# Minibinder mutations against holo-[acyl-carrier-protein] synthase

Target, holo-[acyl-carrier-protein] synthase: MPGPGKVSVGIDVVDLDRFEDLLKRHGERAKNRFFTPYERNYCEGWKGGEFACFAGKFAAKEAFLKALGTGLAYGIRWKDIEVRNDKRGTPYLELSGKASALLGGRKVAVSISHSKSTAVAVSMIFPSH

Starting binder: EINRFFTVLFYNEETGELYIFQFSLNSDKVIAKDIDDEDDDEVEVSEEILKKAEKAYKKGRKIVFE

The predicted pose of the binder on its target:
Amino acid sequence: MPGPGKVSVGIDVVDLDRFEDLLKRHGERAKNRFFTPYERNYCEGWKGGEFACFAGKFAAKEAFLKALGTGLAYGIRWKDIEVRNDKRGTPYLELSGKASALLGGRKVAVSISHSKSTAVAVSMIFPSH
Amino acid sequence: EINRFFTVLFYNEETGELYIFQFSLNSDKVIAKDIDDEDDDEVEVSEEILKKAEKAYKKGRKIVFE
């Protein structure tokens, strides 16, 4: 039998000032493409932190796509990768569409962190048994 | 293997078009999509726009207004 399965890892970094500029100039276009209604409602509820929230979720989706190894190939859309938060604010992923199909039954984790200038996210995909 | 692509969000100031580019780290392939295209089709862009996006990619700039 082969040895233990491989954990796949992706990481992404987003410049907060540049992302804020994007959302201020093109917010409806960008939000409509990148974020679900849930994500928009969550981030818009964080007064004073809205743009950092969106940047973190975008970084998380990018990190996941890197861990999956596909980018946006195979018909994956950003909205197929929903970054949700539990009651403590801890992020987790809900996958749908082609992202879910390609993930299969594998488990996925995500973590997001911010400084004043950057958002960073890491995502890990754990092998099946 | 982990960082197989780099995404550039490119805004064309002259036309108002907003492109999503994904550059492969391990080949010369690039995917371009128009942010407003709900069908999510790959699009062809002019050599001028592609060169500008490639410059951003080589400099590690994810978000560009040009």

All structures and binding effects here are computed, not measured.

## The strands facing the target's helices

The first variant combines Phe5Leu, Ile63Phe and Phe65Ile. Binder Phe5 rests on target Leu65, Lys66 and Gly71, Ile63 on Arg18 and Phe19, and Phe65 on Asp21, Leu22 and Arg25. Versus the starting design, it is probably a far weaker binder. No reliable pose emerges, so the cause is unclear.

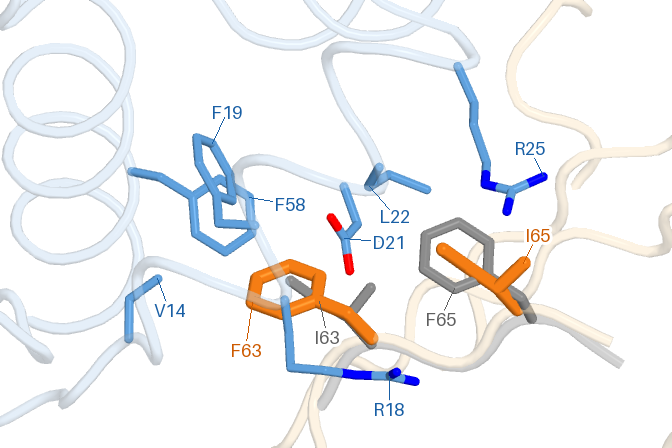
Ile63Phe and Phe65Ile near target Arg18, Phe19 and Leu22, with old side chains gray, new ones orange and target residues blue. Each close-up shows one of several predicted models, with close polar atoms joined by dashes; a bond that most other predictions lack is treated as absent in the text.

Next come Tyr11Arg, Gln22Met and Ile63Met. Binder Tyr11 lies against target His26, and Gln22 hydrogen-bonds to the Leu72 backbone. The set appears very detrimental to binding. The binder's placement is uncertain, though methionine could not replace glutamine's hydrogen bond.

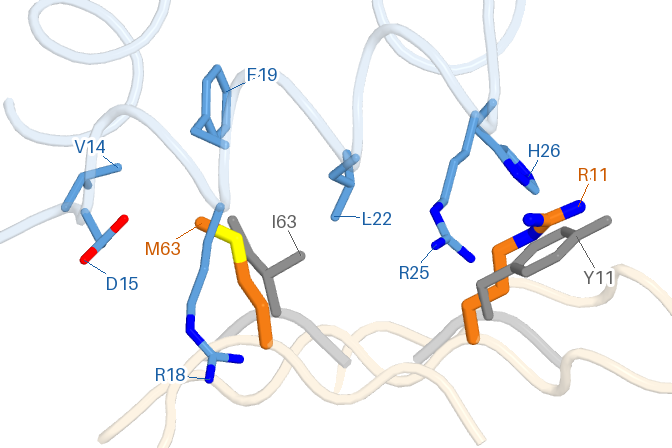
Ile63Met and Tyr11Arg near target Arg18, Phe19 and His26.

Phe5Val and Gln22Ile are joined by Leu18Phe, whose leucine touches target Leu22 and His26. The model expects binding to fall. Phe18 also reaches target Arg29, but Val5 only grazes Lys66 and Ile22 loses the hydrogen bond, losses that likely outweigh the gain.

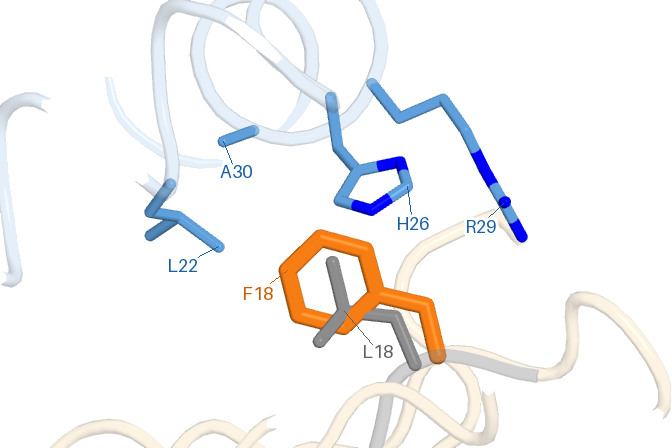
Leu18Phe beside target Leu22, His26 and Arg29.

## The loops and their neighbors

Glu1His changes a residue without steady contacts, while Lys62Ala removes a lysine that forms salt bridges with target Asp12 and Glu62. Put simply, the pair should make this binder stick much less tightly. His1 brushes target Gly69 and Ala62 brushes Arg18. Leaving those acidic residues unpaired is the likely cost.

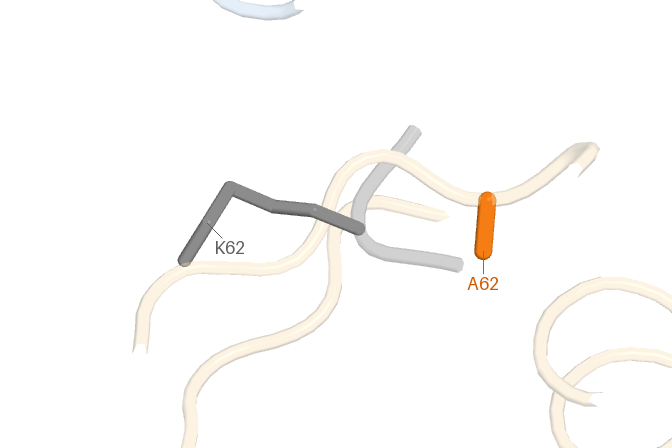
Lys62Ala, with the old binder overlaid on the new pose and no target residue near enough to draw.

Asn3Phe, Arg4Asn and Lys51Glu follow. Binder Asn3 skims target Ile11 and Lys66, Arg4 skims Gly69, and Lys51 has no stable partner. For binding, the combination is predicted to be beneficial, and it becomes the working design. Phe3 makes a backbone hydrogen bond with target Gly69 and covers Thr70 and Gly71, where glycine leaves room for a flat ring. Asn4 and Glu51 make no lasting contact, so Phe3 is a plausible but unisolated cause.

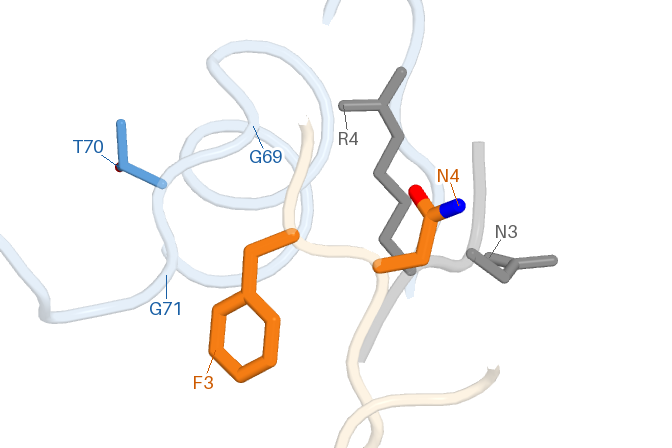
Asn3Phe and Arg4Asn by target Gly69, Thr70 and Gly71, with the old binder overlaid on the new pose.

Glu1Tyr and Tyr11Asp replace residues that graze target Gly69 and lean on His26, respectively. This variant is probably about as good a binder as the working design, which stays. Tyr1 hardly engages. Asp11 hydrogen-bonds to target His26 and forms a salt bridge with Arg25, but binder Glu13 loses its own bridge to Arg25, suggesting an even trade.

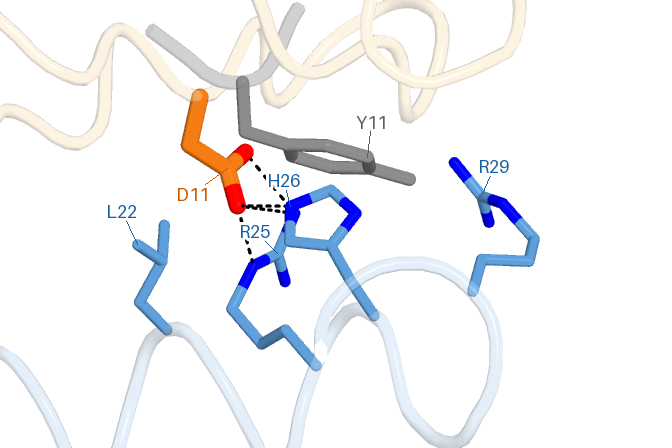
Tyr11Asp beside target Arg25 and His26.

Phe5Asn comes with Ile20Phe and Asp40Trp. Binder Ile20 touches target Phe34 and Trp78, and Asp40 pairs with Arg33. These mutations appear strongly detrimental to binding. Phe20 and Trp40 both reach target Leu72, but the salt bridge goes, Asn5 scarcely touches Lys66, and binder Phe3 leaves the Gly69 loop. The new bulk apparently cannot compensate.

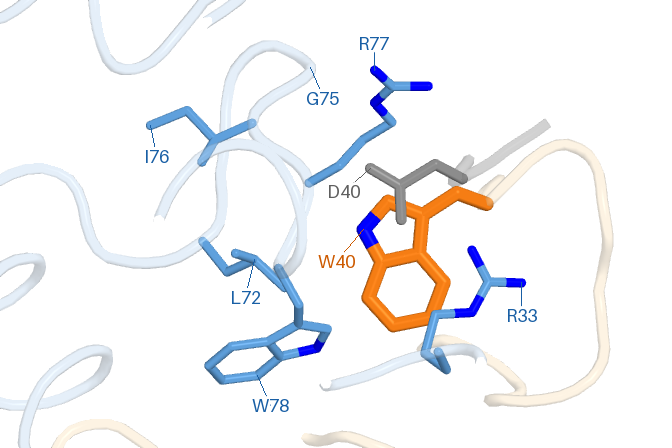
Asp40Trp near target Arg33, Leu72 and Arg77.

Phe3Tyr alters the ring on the target's Gly69 loop, while Asp36Ser and Asp40Gly remove the partners of target Arg29 and Arg33. The model expects binding to fall sharply. Tyr3 touches only Gly69, Ser36 keeps backbone hydrogen bonds, and Gly40 holds nothing. This arginine-rich patch may miss the negative charge.

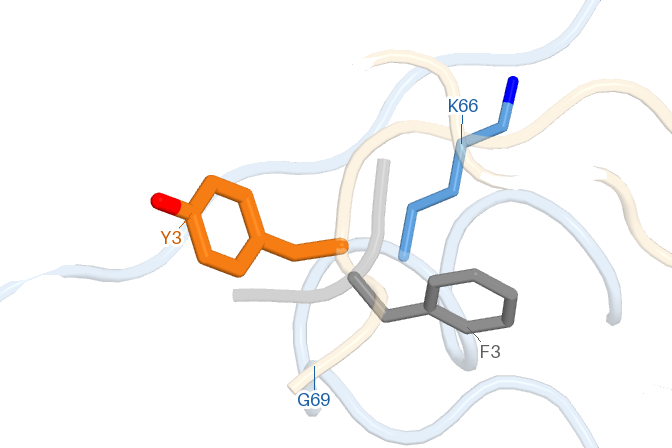
Phe3Tyr near target Lys66 and Gly69, with the old binder overlaid on the new pose.

Lys33Thr and Asp40Ser replace a lysine that hydrogen-bonds to the target's Leu72 backbone and the aspartate paired with Arg33. They should make the binder stick less tightly. Thr33 seems too short to keep its bond, and Ser40's hydrogen bonds to target Arg33 and Ile76 may only partly replace a salt bridge.

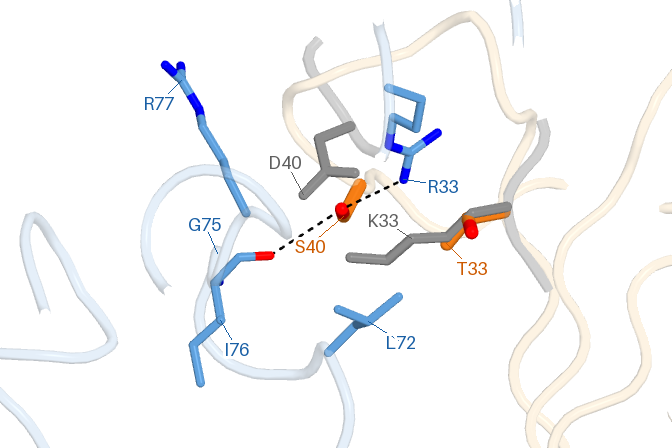
Asp40Ser and Lys33Thr near target Arg33, Leu72 and Ile76.

Phe3Asn restores the starting residue in place of the ring on target Thr70 and Gly71, and Arg61Val changes a position without steady contacts. The predicted effect on binding is harmful. Val61 gains target Arg18, but Asn3 trades the loop for Lys66, which supports a role for Phe3.

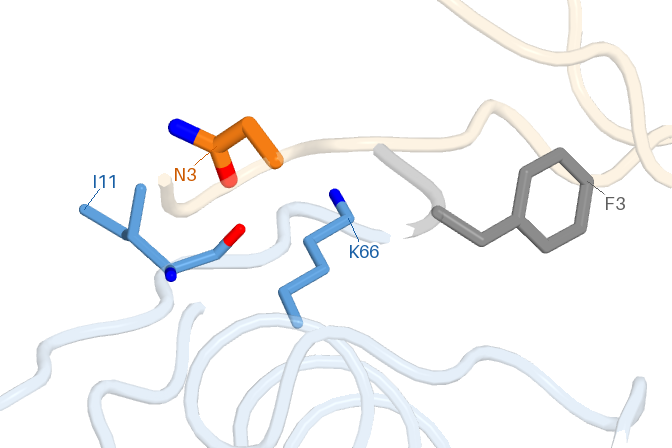
Phe3Asn near target Ile11 and Lys66, with the old binder overlaid on the new pose.

Glu1Asp, Lys33Arg and Ile35Leu are all conservative. Binder Glu1 grazes target Gly69, Lys33 bonds to Leu72, and Ile35 sits on Ala30, Arg33 and Phe34. The variant is probably a much weaker binder than the working design. Leu35 keeps similar contacts and Asp1 has none, while binder Arg33 loses the Leu72 bond and Phe3 its Gly69 bond. Keeping the charge at position 33 may not be enough.

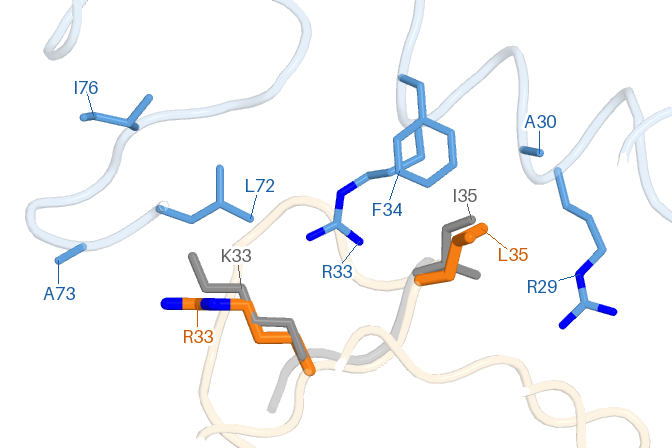
Ile35Leu and Lys33Arg near target Arg33, Phe34 and Leu72.

## The sheet between target Arg18 and Leu72

Tyr11Trp and Phe65Leu change the rings on target His26 and on the Arg18 to Arg25 helix. They appear highly detrimental to binding. Trp11 hydrogen-bonds to His26, but Leu65 no longer reaches either target arginine, suggesting that this stretch needs a broader side chain.

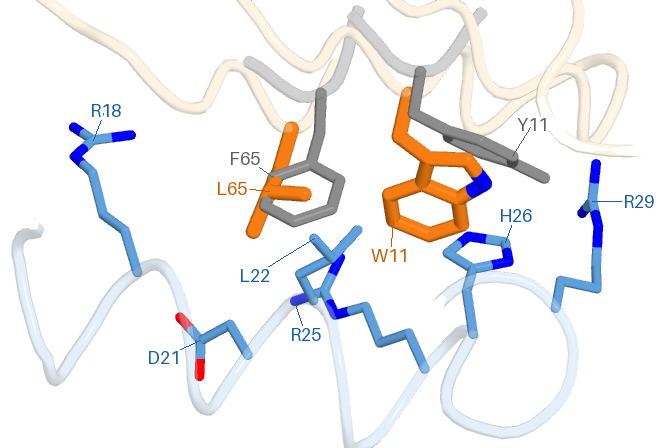
Phe65Leu and Tyr11Trp near target Arg18, Arg25 and His26.

Ile20Met, Gln22Met and Phe65Tyr alter the binder's contacts with target Phe34, Leu72 and Leu22, respectively. The model expects a steep fall in binding. It finds no dependable pose, as with the earlier variant carrying Gln22Met, though neither isolates that mutation.

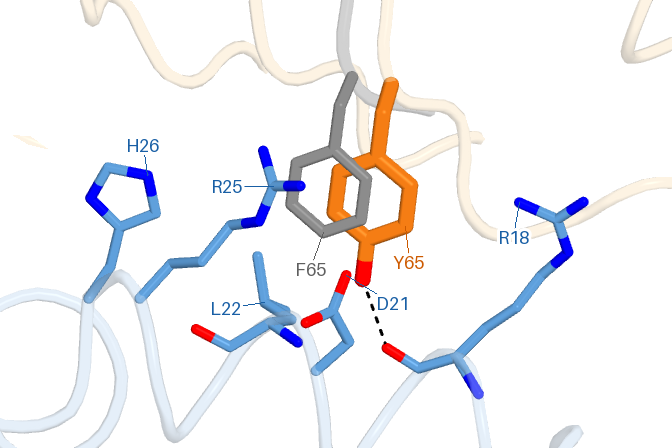
Phe65Tyr near target Asp21, Leu22 and Arg25.

Ile2Pro and Ile20Thr replace one isoleucine that brushes target Gly69 and another that touches Phe34 and Trp78. Together they should make the binder stick more tightly, and both enter the working design. Pro2 still only brushes Gly69, and Thr20 keeps just Phe34. Binder Leu9 shifts onto target Phe19 and Leu22, and Tyr11 also reaches Leu22. The smaller threonine may let the sheet settle closer, though proline could contribute by stiffening the terminus.

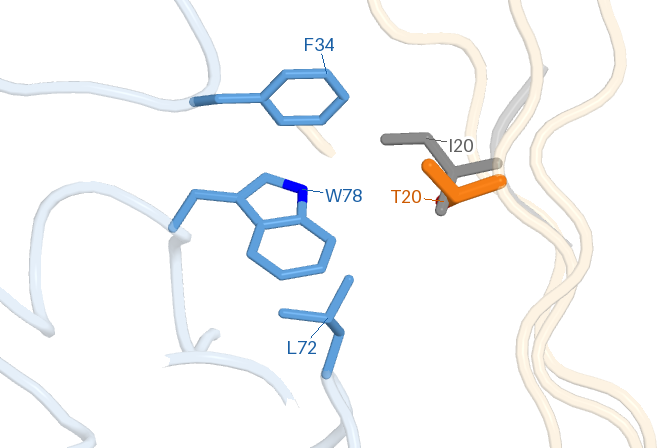
Ile20Thr near target Phe34, Leu72 and Trp78.

Gln22Asn and Lys33Asp change the binder's hydrogen-bond donors to the target's Leu72 backbone. The pair is predicted to be very harmful to binding. Asn22 keeps its bond but loses target Gly71, Asp33 turns to target Arg33, and binder Phe3 leaves its loop. Shorter side chains seem to hold this region poorly.

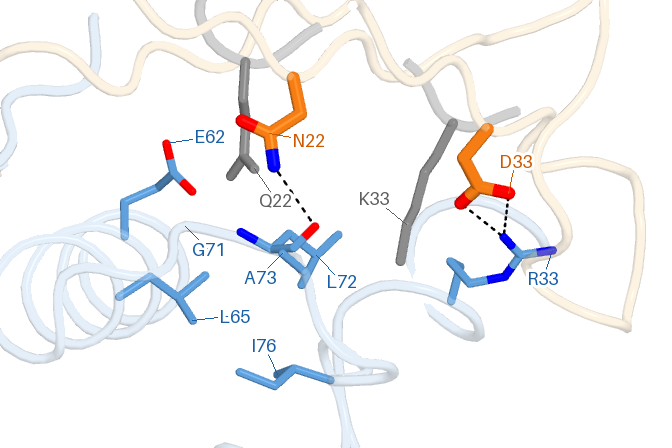
Gln22Asn and Lys33Asp near target Arg33, Gly71 and Leu72.

Tyr11Trp returns with Ile63Tyr. Binder Tyr11 now spans target Leu22, Arg25 and His26, while Ile63 touches Arg18, Phe19 and Leu22. Against the working design, this is probably a far weaker binder. Trp11 keeps only His26, Tyr63 only Arg18, and binder Leu9 loses Phe19 and Leu22. The larger rings may prop the sheet away from the helix.

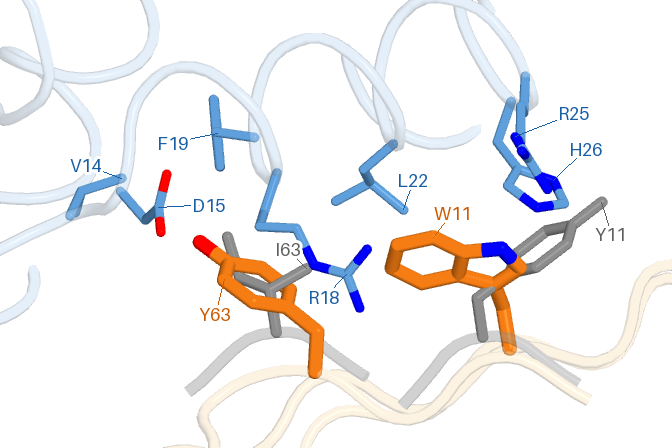
Ile63Tyr and Tyr11Trp near target Arg18, Leu22 and His26.

Gln22Leu, at the contact with target Gly71 and Leu72, accompanies Asp34Glu, whose aspartate only skims target Arg33. This appears severely detrimental to binding. Glu34 stays marginal, and binder Leu22 keeps the packing without the hydrogen bond, making that bond the likelier loss.

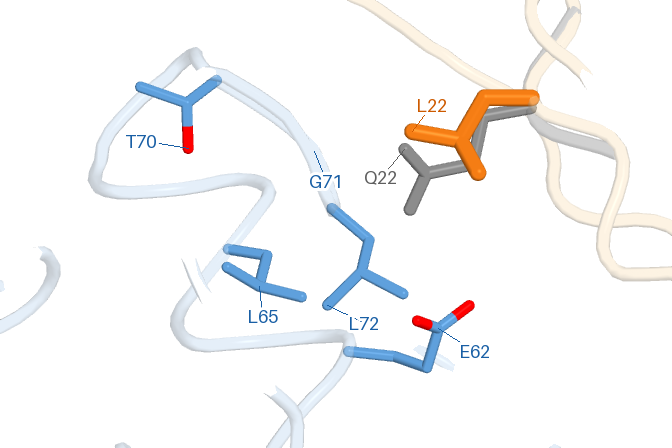
Gln22Leu beside target Gly71 and Leu72.

## What the target wants

The best design carries Ile2Pro, Asn3Phe, Arg4Asn, Ile20Thr and Lys51Glu. It has a confidently modelled interface and is predicted to bind far better than the start.

Final binder: EPFNFFTVLFYNEETGELYTFQFSLNSDKVIAKDIDDEDDDEVEVSEEILEKAEKAYKKGRKIVFE

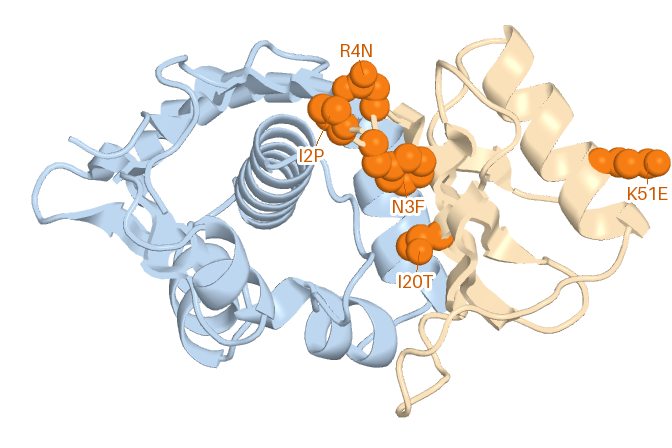
The final complex, with the target pale blue, the binder pale orange and the changed side chains as orange spheres.

Since mutations came in groups, preferences at single positions are inferences. Along the target's Leu65 to Leu72 stretch, the predictions favor binder Phe3 and Phe5 for packing, with Gln22 and Lys33 donating hydrogen bonds to the Leu72 backbone. Against target Phe19, Leu22 and Phe34, they favor aliphatic residues at binder positions 9, 18, 35 and 63, a small Thr20 and a broad Phe65. Position 11 seems to accept tyrosine or aspartate.

Around the rim, they favor Lys62 opposite target Asp12 and Glu62, and acidic residues at 13, 36 and 40 near the target's arginines. They argue against shrinking the phenylalanines, removing those charges, making position 22 nonpolar, or crowding positions 11, 20 and 63 with larger rings.